# Reshaping a minibinder for a nucleotidyl transferase domain

Our target was a polymerase nucleotidyl transferase domain-containing protein from Ignavibacteria.

Target sequence: MYSKENVETIIHSFLDAIRNEIHVDKVYLFGSYAKGTPSKYSDIDLAVVSRDFEGVRFFDRKRLIKYLVKVNTDIQLHPFKLEDFTTDDPFVEEIIRTGIRVN

Starting binder: MKYKAYIFTDDGDRSTLTPIKSLDEEELIKLIKELVKKYNDEYNPDFADEVAKELKEAIEKGHDVLIKFIGIDSDGNFYYLIAVPE

Co-folded model of the target and the binder:
């Protein structure tokens, strides 16, 4: 289980690593770490919004997995194409409402 | 040289990185063939041999992260072997 300061360091290390590959438009920390209720096995749920994503979650995750394994494997990446990151999607609404904007 | 290996699984909603013990090159090549047999619903031994050859070639070229497709299971989950030098 990570401290709040350690989670922030992990997130920024990941964002620094991926800037060479994609333009990062928005980033939210959400889930248990954002709510302050993490357990020993909690993932770091990170929504990354990019104009450069295809909008197919598998391909967008696979594109960035090499950076994730070098930085921290507890990150659960949730990629969103910029156009798809709207409150019409209930999942996006929950991320914006309950999450923490990182950038 | 040793590698930290993971099985990357993606079900379309979430992904999982399941760590495996540290492996040398020979053990990693053997492992990927076993994973193709275990997780690929349309198992083909020629494909397993091809993937193993490609993994060996990537190791020889000094790639800093090894990423190899294993297969898709009967539920539609995607499986990859991920390995990084230690």
């Amino acid at each position: 289980m990570y401290s709040k300061e350690n989670v922030e360091t992990i997130i920024h290390s990941f964002l620094d690593a991926i800037r060479n590959e994609i333009h990062v438009d928005k980033v939210y920390l959400f889930g248990s770490y954002a709510k302050g209720t993490p357990s020993k096995y909690s993932d770091i749920d990170l929504a990354v919004v990019s104009r450069d994503f295809e909008g197919v979650r598998f391909f967008d995750r696979k594109r960035l997995i090499k950076y994730l394994v070098k930085v921290n494997t507890d990150i659960q990446l949730h990629p969103f194409k910029l156009e798809d990151f709207t409150t019409d999607d209930p999942f996006v609404e929950e991320i914006i409402r309950t999450g923490i904007r990182v950038n | 040289m040793k590698y930290k290996a993971y099985i990357f699984t993606d079900d379309g909603d979430r992904s999982t990185l399941t760590p495996i013990k540290s492996l040398d090159e020979e053990e990693l090549i053997k492992l990927i063939k076993e994973l193709v047999k275990k997780y690929n619903d349309e198992y083909n031994p020629d494909f397993a041999d091809e993937v193993a050859k490609e993994l060996k070639e990537a190791i020889e070229k000094g790639h800093d992260v090894l990423i190899k497709f294993i297969g898709i299971d009967s539920d539609g989950n995607f499986y990859y072997l991920i390995a990084v030098p230690e």

Every structure and outcome here came from a model's prediction, and none from an experiment.

## 1. Binder positions 10, 17 and 80

We began with Asp10 to Ile, Leu17 to Val and Tyr80 to Arg, which together severely compromised predicted affinity. The starting design remained our template, the best design so far.

The variant had no reliable pose. Asp10 had formed a salt bridge with target Arg61, while Leu17 and Tyr80 had leaned on the target's helical surface. Removing an acid and adding a base near target Arg61 and Lys62 may have been costly.

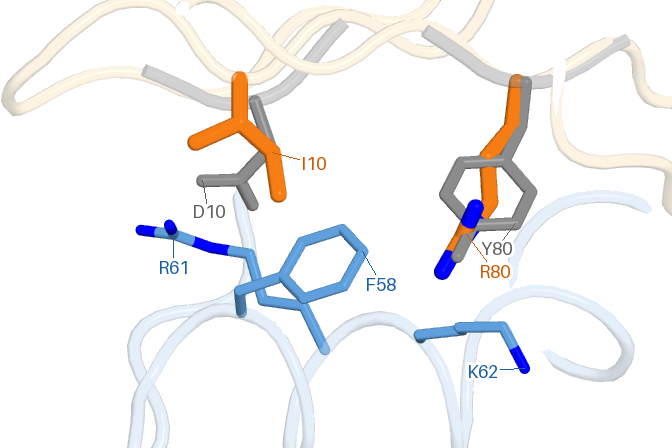
Binder Tyr80 to Arg and Asp10 to Ile, overlaid on the earlier pose, with old side chains gray, new ones orange and target Phe58, Arg61 and Lys62 blue. These views use one predicted model apiece and draw its polar contacts as dashes; the text counts only contacts that most of the models share.

## 2. Binder position 9

Thr9 to Ile brought essentially no change in predicted binding, so we kept the template. Neither side chain at this first-strand position touched the target consistently, although binder Tyr6 picked up target Val69.

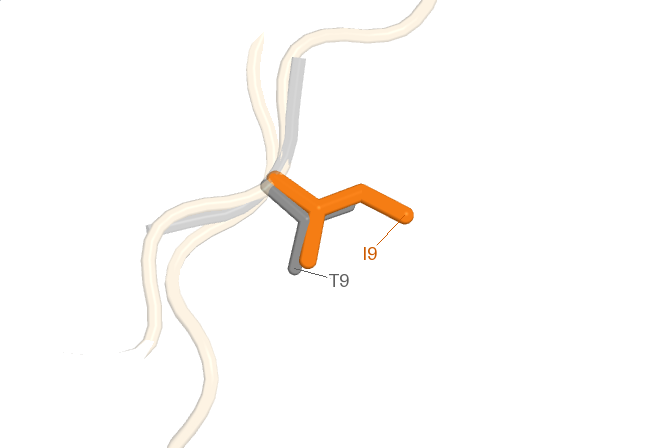
Binder Thr9 to Ile, with no target residue near enough to draw.

## 3. Binder position 64

According to the prediction, Asp64 to Trp made the binder worse at holding the target, and the template stood. This loop aspartate had paired with target Lys70. Tryptophan offered no negative charge, which may explain why the pose became uncertain.

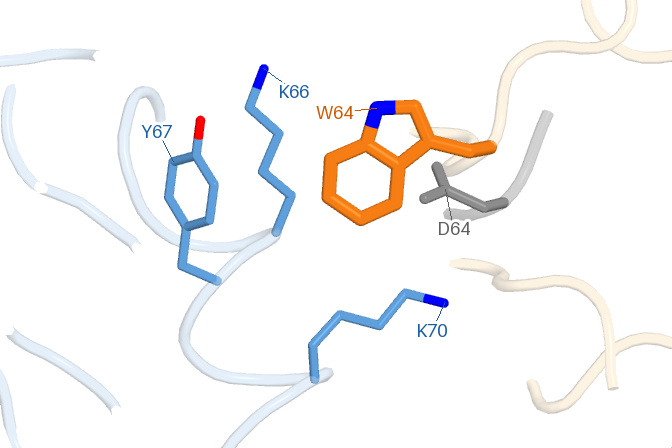
Binder Asp64 to Trp beside target Lys66, Tyr67 and Lys70.

## 4. Binder position 14

After Arg14 to Ser, predicted affinity fell below the template's, so we kept arginine. From its loop, it had formed salt bridges with target Asp43 and Asp45 and rested against target Gln76. The variant could not be placed confidently, plausibly because serine lacked both the reach and the charge.

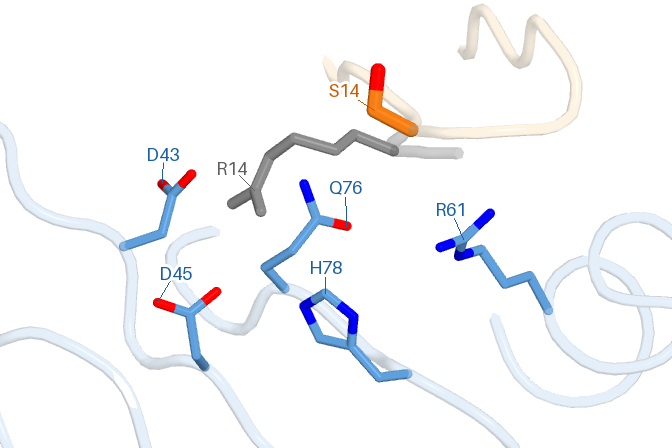
Binder Arg14 to Ser with target Asp43, Asp45, Arg61, Gln76 and His78.

## 5. Binder positions 8, 10 and 64

Modelled with the target, the variant carrying Phe8 to Leu, Asp10 to Pro and Asp64 to Asn seemed a much weaker binder, and we set it aside.

No dependable pose emerged. The acids that had paired with target Arg61 and Lys70 were gone, as was the ring against target Ile65. Proline may also have distorted the first strand.

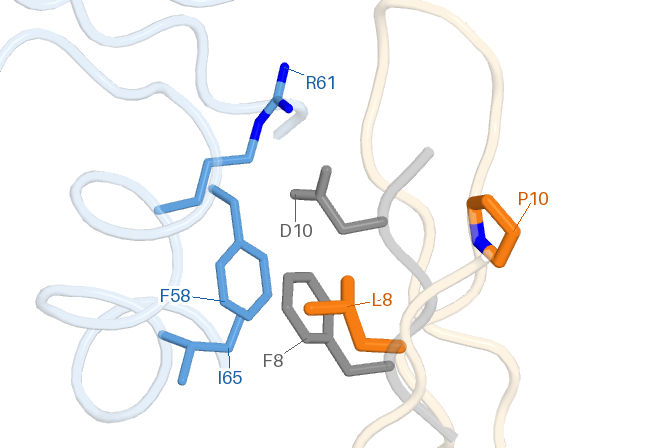
Binder Phe8 to Leu and Asp10 to Pro, overlaid on the earlier pose, with target Phe58, Arg61 and Ile65.

## 6. Binder position 13

The Asp13 to Gln variant showed about the same predicted binding, leaving the template in place. Both versions of this loop residue hydrogen-bonded to target Arg61 through the backbone, which presumably made the side chain less important.

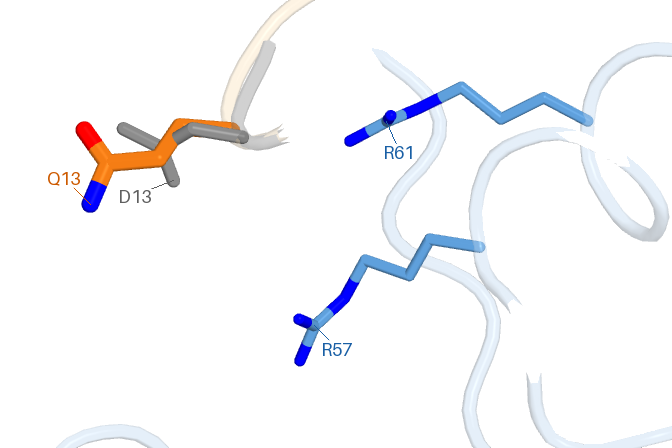
Binder Asp13 to Gln near target Arg57 and Arg61.

## 7. Binder positions 8, 67 and 82

Combining Phe8 to Leu, Ile67 to Val and Ile82 to Leu compromised predicted affinity, and the template stayed.

These strand residues had met target Ile65 and Val69, with Ile67 only grazing the helix. All remained hydrophobic, so shape may have mattered, but the uncertain pose could not tell us where.

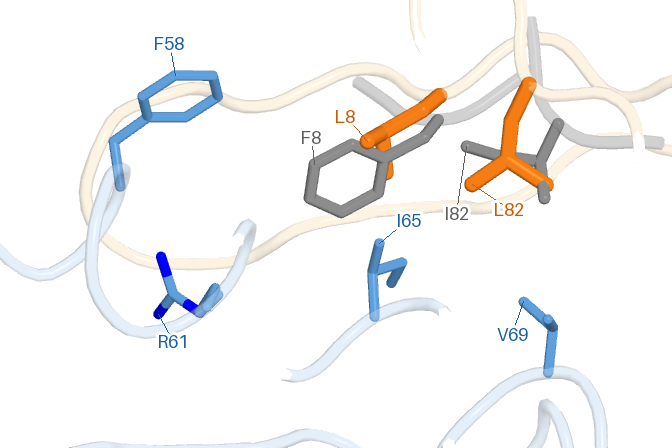
Binder Ile82 to Leu and Phe8 to Leu with target Phe58, Arg61, Ile65 and Val69.

## 8. Binder positions 17, 64 and 67

Taking on Leu17 to Val, Asp64 to His and Ile67 to Arg brought a large loss of predicted binding, so we discarded the variant.

Its placement was unreliable. Valine may have been too short to cover target Ile65, Val69 and Thr73 as leucine had. The partner for target Lys70 also disappeared, and a positive charge arrived near target Lys66.

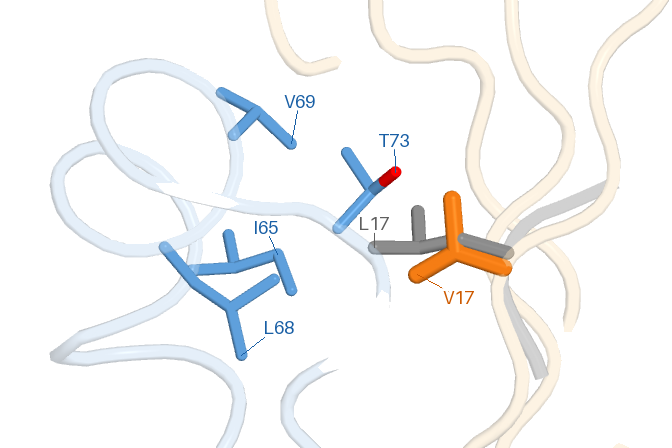
Binder Leu17 to Val, overlaid on the earlier pose, with target Ile65, Leu68, Val69 and Thr73.

## 9. Binder positions 6 and 64

By the prediction, Tyr6 to Pro with Asp64 to Pro made the binder far worse at holding the target. We kept the template.

The model found no convincing arrangement. These replacements removed the ring against target Thr73 and the acid facing target Lys70, and proline probably suited the first strand poorly.

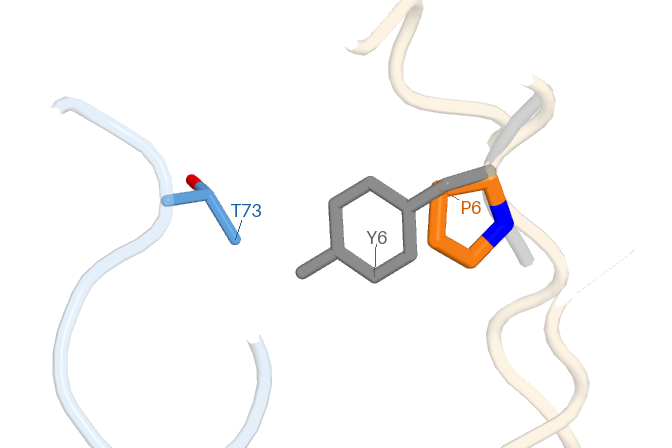
Binder Tyr6 to Pro, overlaid on the earlier pose, beside target Thr73.

## 10. Binder positions 11 and 67

After Asp11 to Thr and Ile67 to Val, the binder showed a large gain in predicted affinity and became the new template.

Asp11 had made no lasting contact, whereas Thr11 brushed target Phe58. Val67 settled against target Ile65, which isoleucine had only skimmed. Binder Ile82 also reached Ile65, and binder Gly12 gained a backbone hydrogen bond to target Arg61, though binder Tyr80 left target Phe58. The smaller valine may have allowed closer seating, but neither replacement was tested alone.

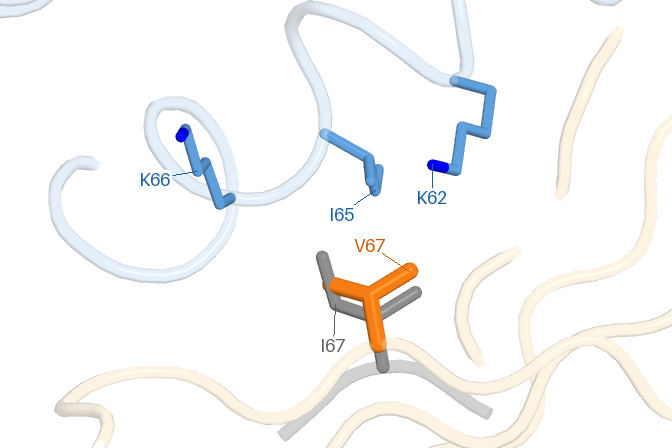
Binder Ile67 to Val with target Lys62, Ile65 and Lys66.

## 11. Binder position 15

In the modelled complex, Ser15 to Ala seemed no different as a binder, and we retained serine. This second-strand residue lost its side-chain hydrogen bond to target Gln76 but kept the backbone one, suggesting that the hydroxyl was dispensable.

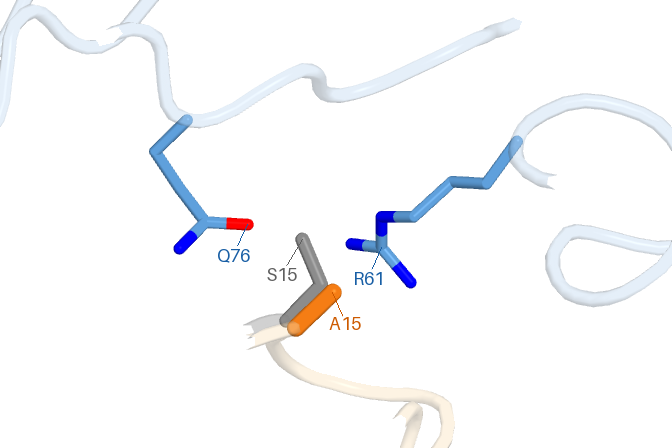
Binder Ser15 to Ala near target Arg61 and Gln76.

## 12. Binder position 17

The Leu17 to Trp variant showed better predicted binding, and we carried it forward.

Tryptophan kept leucine's contacts with target Ile65, Val69 and Thr73 and added target Leu68. Its broad ring apparently covered this largely hydrophobic patch more fully. Binder Tyr6 shifted from target Thr73 to Val69, while binder Tyr80 reached target Ile65 and binder Val84 reached Val69.

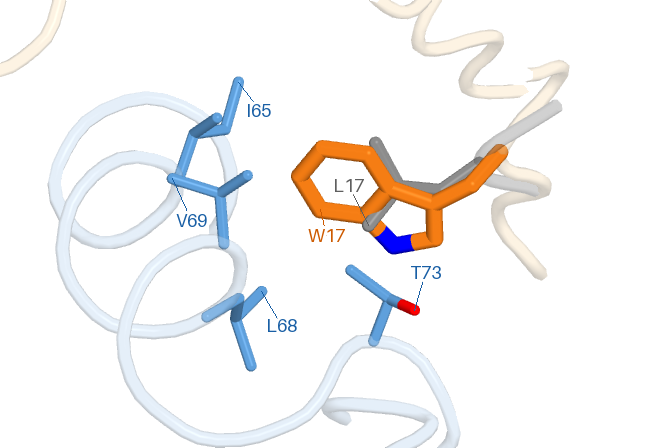
Binder Leu17 to Trp with target Ile65, Leu68, Val69 and Thr73.

## 13. Binder position 15

Applied to the template containing Trp17, Ser15 to Ala boosted predicted affinity and was adopted.

Again, only the backbone hydrogen bond to target Gln76 remained, and binder Trp17 lost touch with target Ile65. These contacts did not explain the gain, but the same replacement had been neutral beside Leu17, so context seemed to matter.

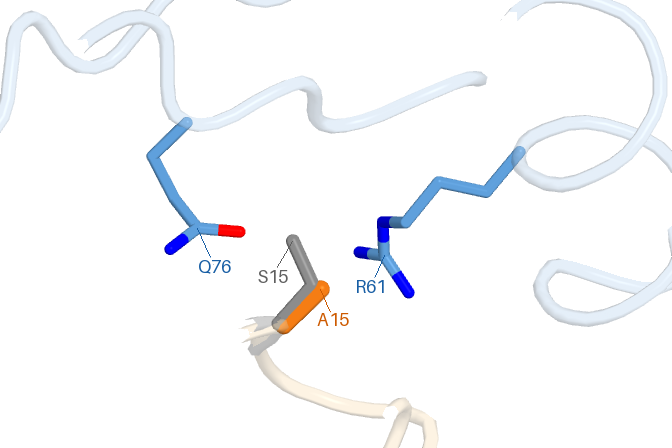
Binder Ser15 to Ala with target Arg61 and Gln76.

## 14. Binder positions 14, 17 and 82

Introducing Arg14 to Phe, Trp17 to Arg and Ile82 to Glu produced a steep loss of predicted binding, and the template held.

No trustworthy pose remained. Phenylalanine could not pair with target Asp43 and Asp45. Charges also replaced the hydrophobic groups covering target Ile65, Leu68 and Val69, where burying them would probably have been costly.

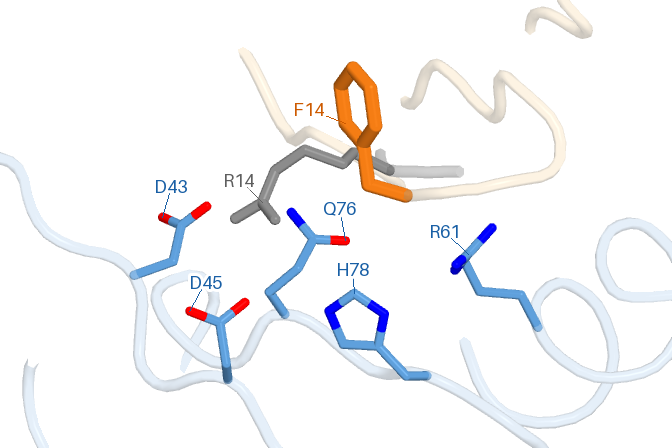
Binder Arg14 to Phe, overlaid on the earlier pose, with target Asp43, Asp45, Arg61, Gln76 and His78.

## 15. Binder positions 14 and 80

The prediction made Arg14 to His with Tyr80 to Phe far worse at holding the target, so neither was kept.

His14 touched and hydrogen-bonded to target Gln76, but the salt bridges to target Asp43 and Asp45 vanished. Phe80 kept target Lys62 and Ile65 and added Phe58, which binder Asp10 stopped touching. The missing salt bridges were a plausible cause, though we could not clear Phe80.

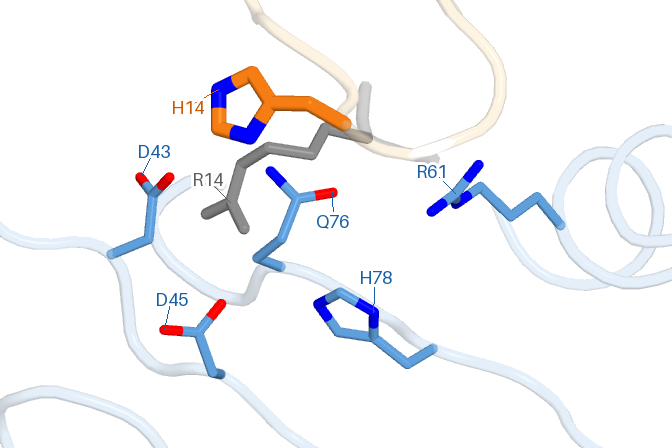
Binder Arg14 to His with target Asp43, Asp45, Arg61, Gln76 and His78.

## 16. Binder positions 12 and 65

After Gly12 to Asp and Val65 to Tyr, predicted affinity dropped far below the template's, and we dropped both.

The pose was unresolved. Glycine's flexibility may have supported its backbone bond to target Arg61, and tyrosine may have crowded the space where valine had met target Lys66, Val69 and Lys70.

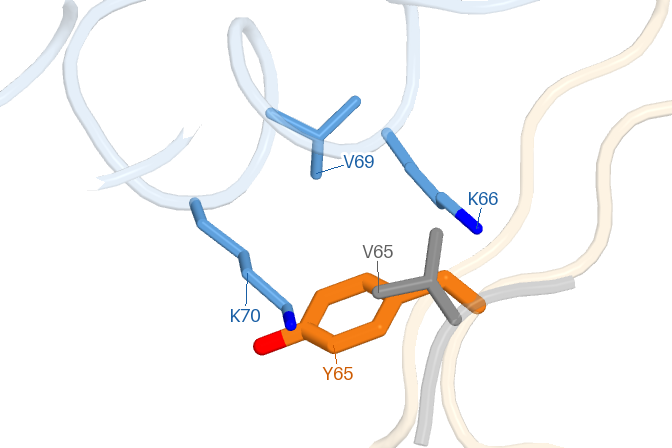
Binder Val65 to Tyr with target Lys66, Val69 and Lys70.

## 17. Binder positions 20, 78 and 82

Modelled in complex, the variant with Ile20 to Leu, Phe78 to His and Ile82 to Val seemed a stronger binder and became the template.

Loop position 20 still made no persistent contact. On the fourth strand, His78 stayed against target Phe58, and Val82 against target Ile65 and Val69. Binder Val67 gained target Lys66, while binder Val65 lost target Val69. These modest shifts did not explain the improvement or single out a replacement.

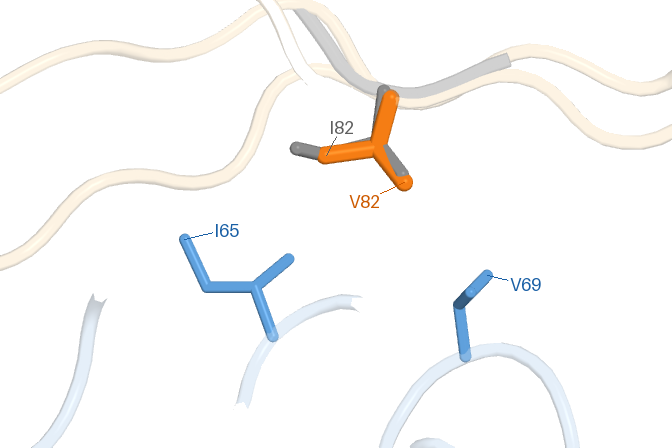
Binder Ile82 to Val with target Ile65 and Val69.

## 18. Binder positions 14, 64 and 78

The variant with Arg14 to Glu, Asp64 to Trp and His78 to Ile showed much poorer predicted binding and was not adopted.

Glu14 lay against target Gln76, as arginine had in this template, but its charge may have clashed with target Asp43 and Asp45. Trp64 traded the salt bridge for packing against target Lys66, Tyr67 and Lys70, a replacement that had already fared worse alone. Ile78 still touched target Phe58.

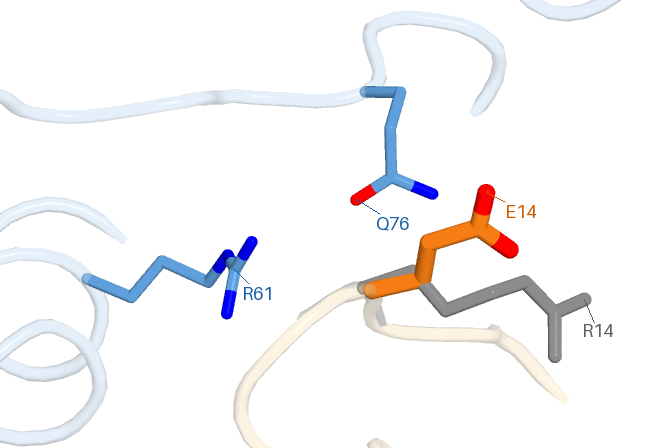
Binder Arg14 to Glu near target Arg61 and Gln76.

## What this target wanted

Variant 17 was the best overall, predicted to bind far better than the start. It carried Asp11 to Thr, Ser15 to Ala, Leu17 to Trp, Ile20 to Leu, Ile67 to Val, Phe78 to His and Ile82 to Val.

Final binder: MKYKAYIFTDTGDRATWTPLKSLDEEELIKLIKELVKKYNDEYNPDFADEVAKELKEAIEKGHDVLVKFIGIDSDGNHYYLVAVPE

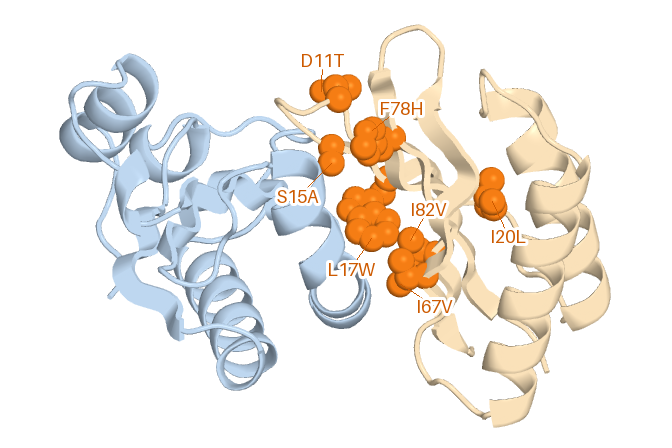
The final complex, with the target pale blue, the binder pale orange and side chains differing from the start as orange spheres.

The predictions favored hydrophobic cover over target Ile65, Leu68 and Val69. That came from binder Trp17, the rings of Tyr6, Phe8 and Tyr80, and compact valines at 67, 82 and 84. Binder His78 supplied a ring against target Phe58.

Around that patch, they favored acids at binder positions 10 and 64, facing target Arg61 and Lys70. Backbone hydrogen bonds ran from binder Gly12 and Asp13 to target Arg61, and from the small Ala15 to target Gln76. Every variant replacing binder Arg14 fared worse, even though its salt bridges were absent from the final model.

The predictions disfavored losing that arginine or Asp64. Judging only from combined replacements, they also argued against strand prolines, bulk at binder positions 12 and 65, and charges over the hydrophobic patch.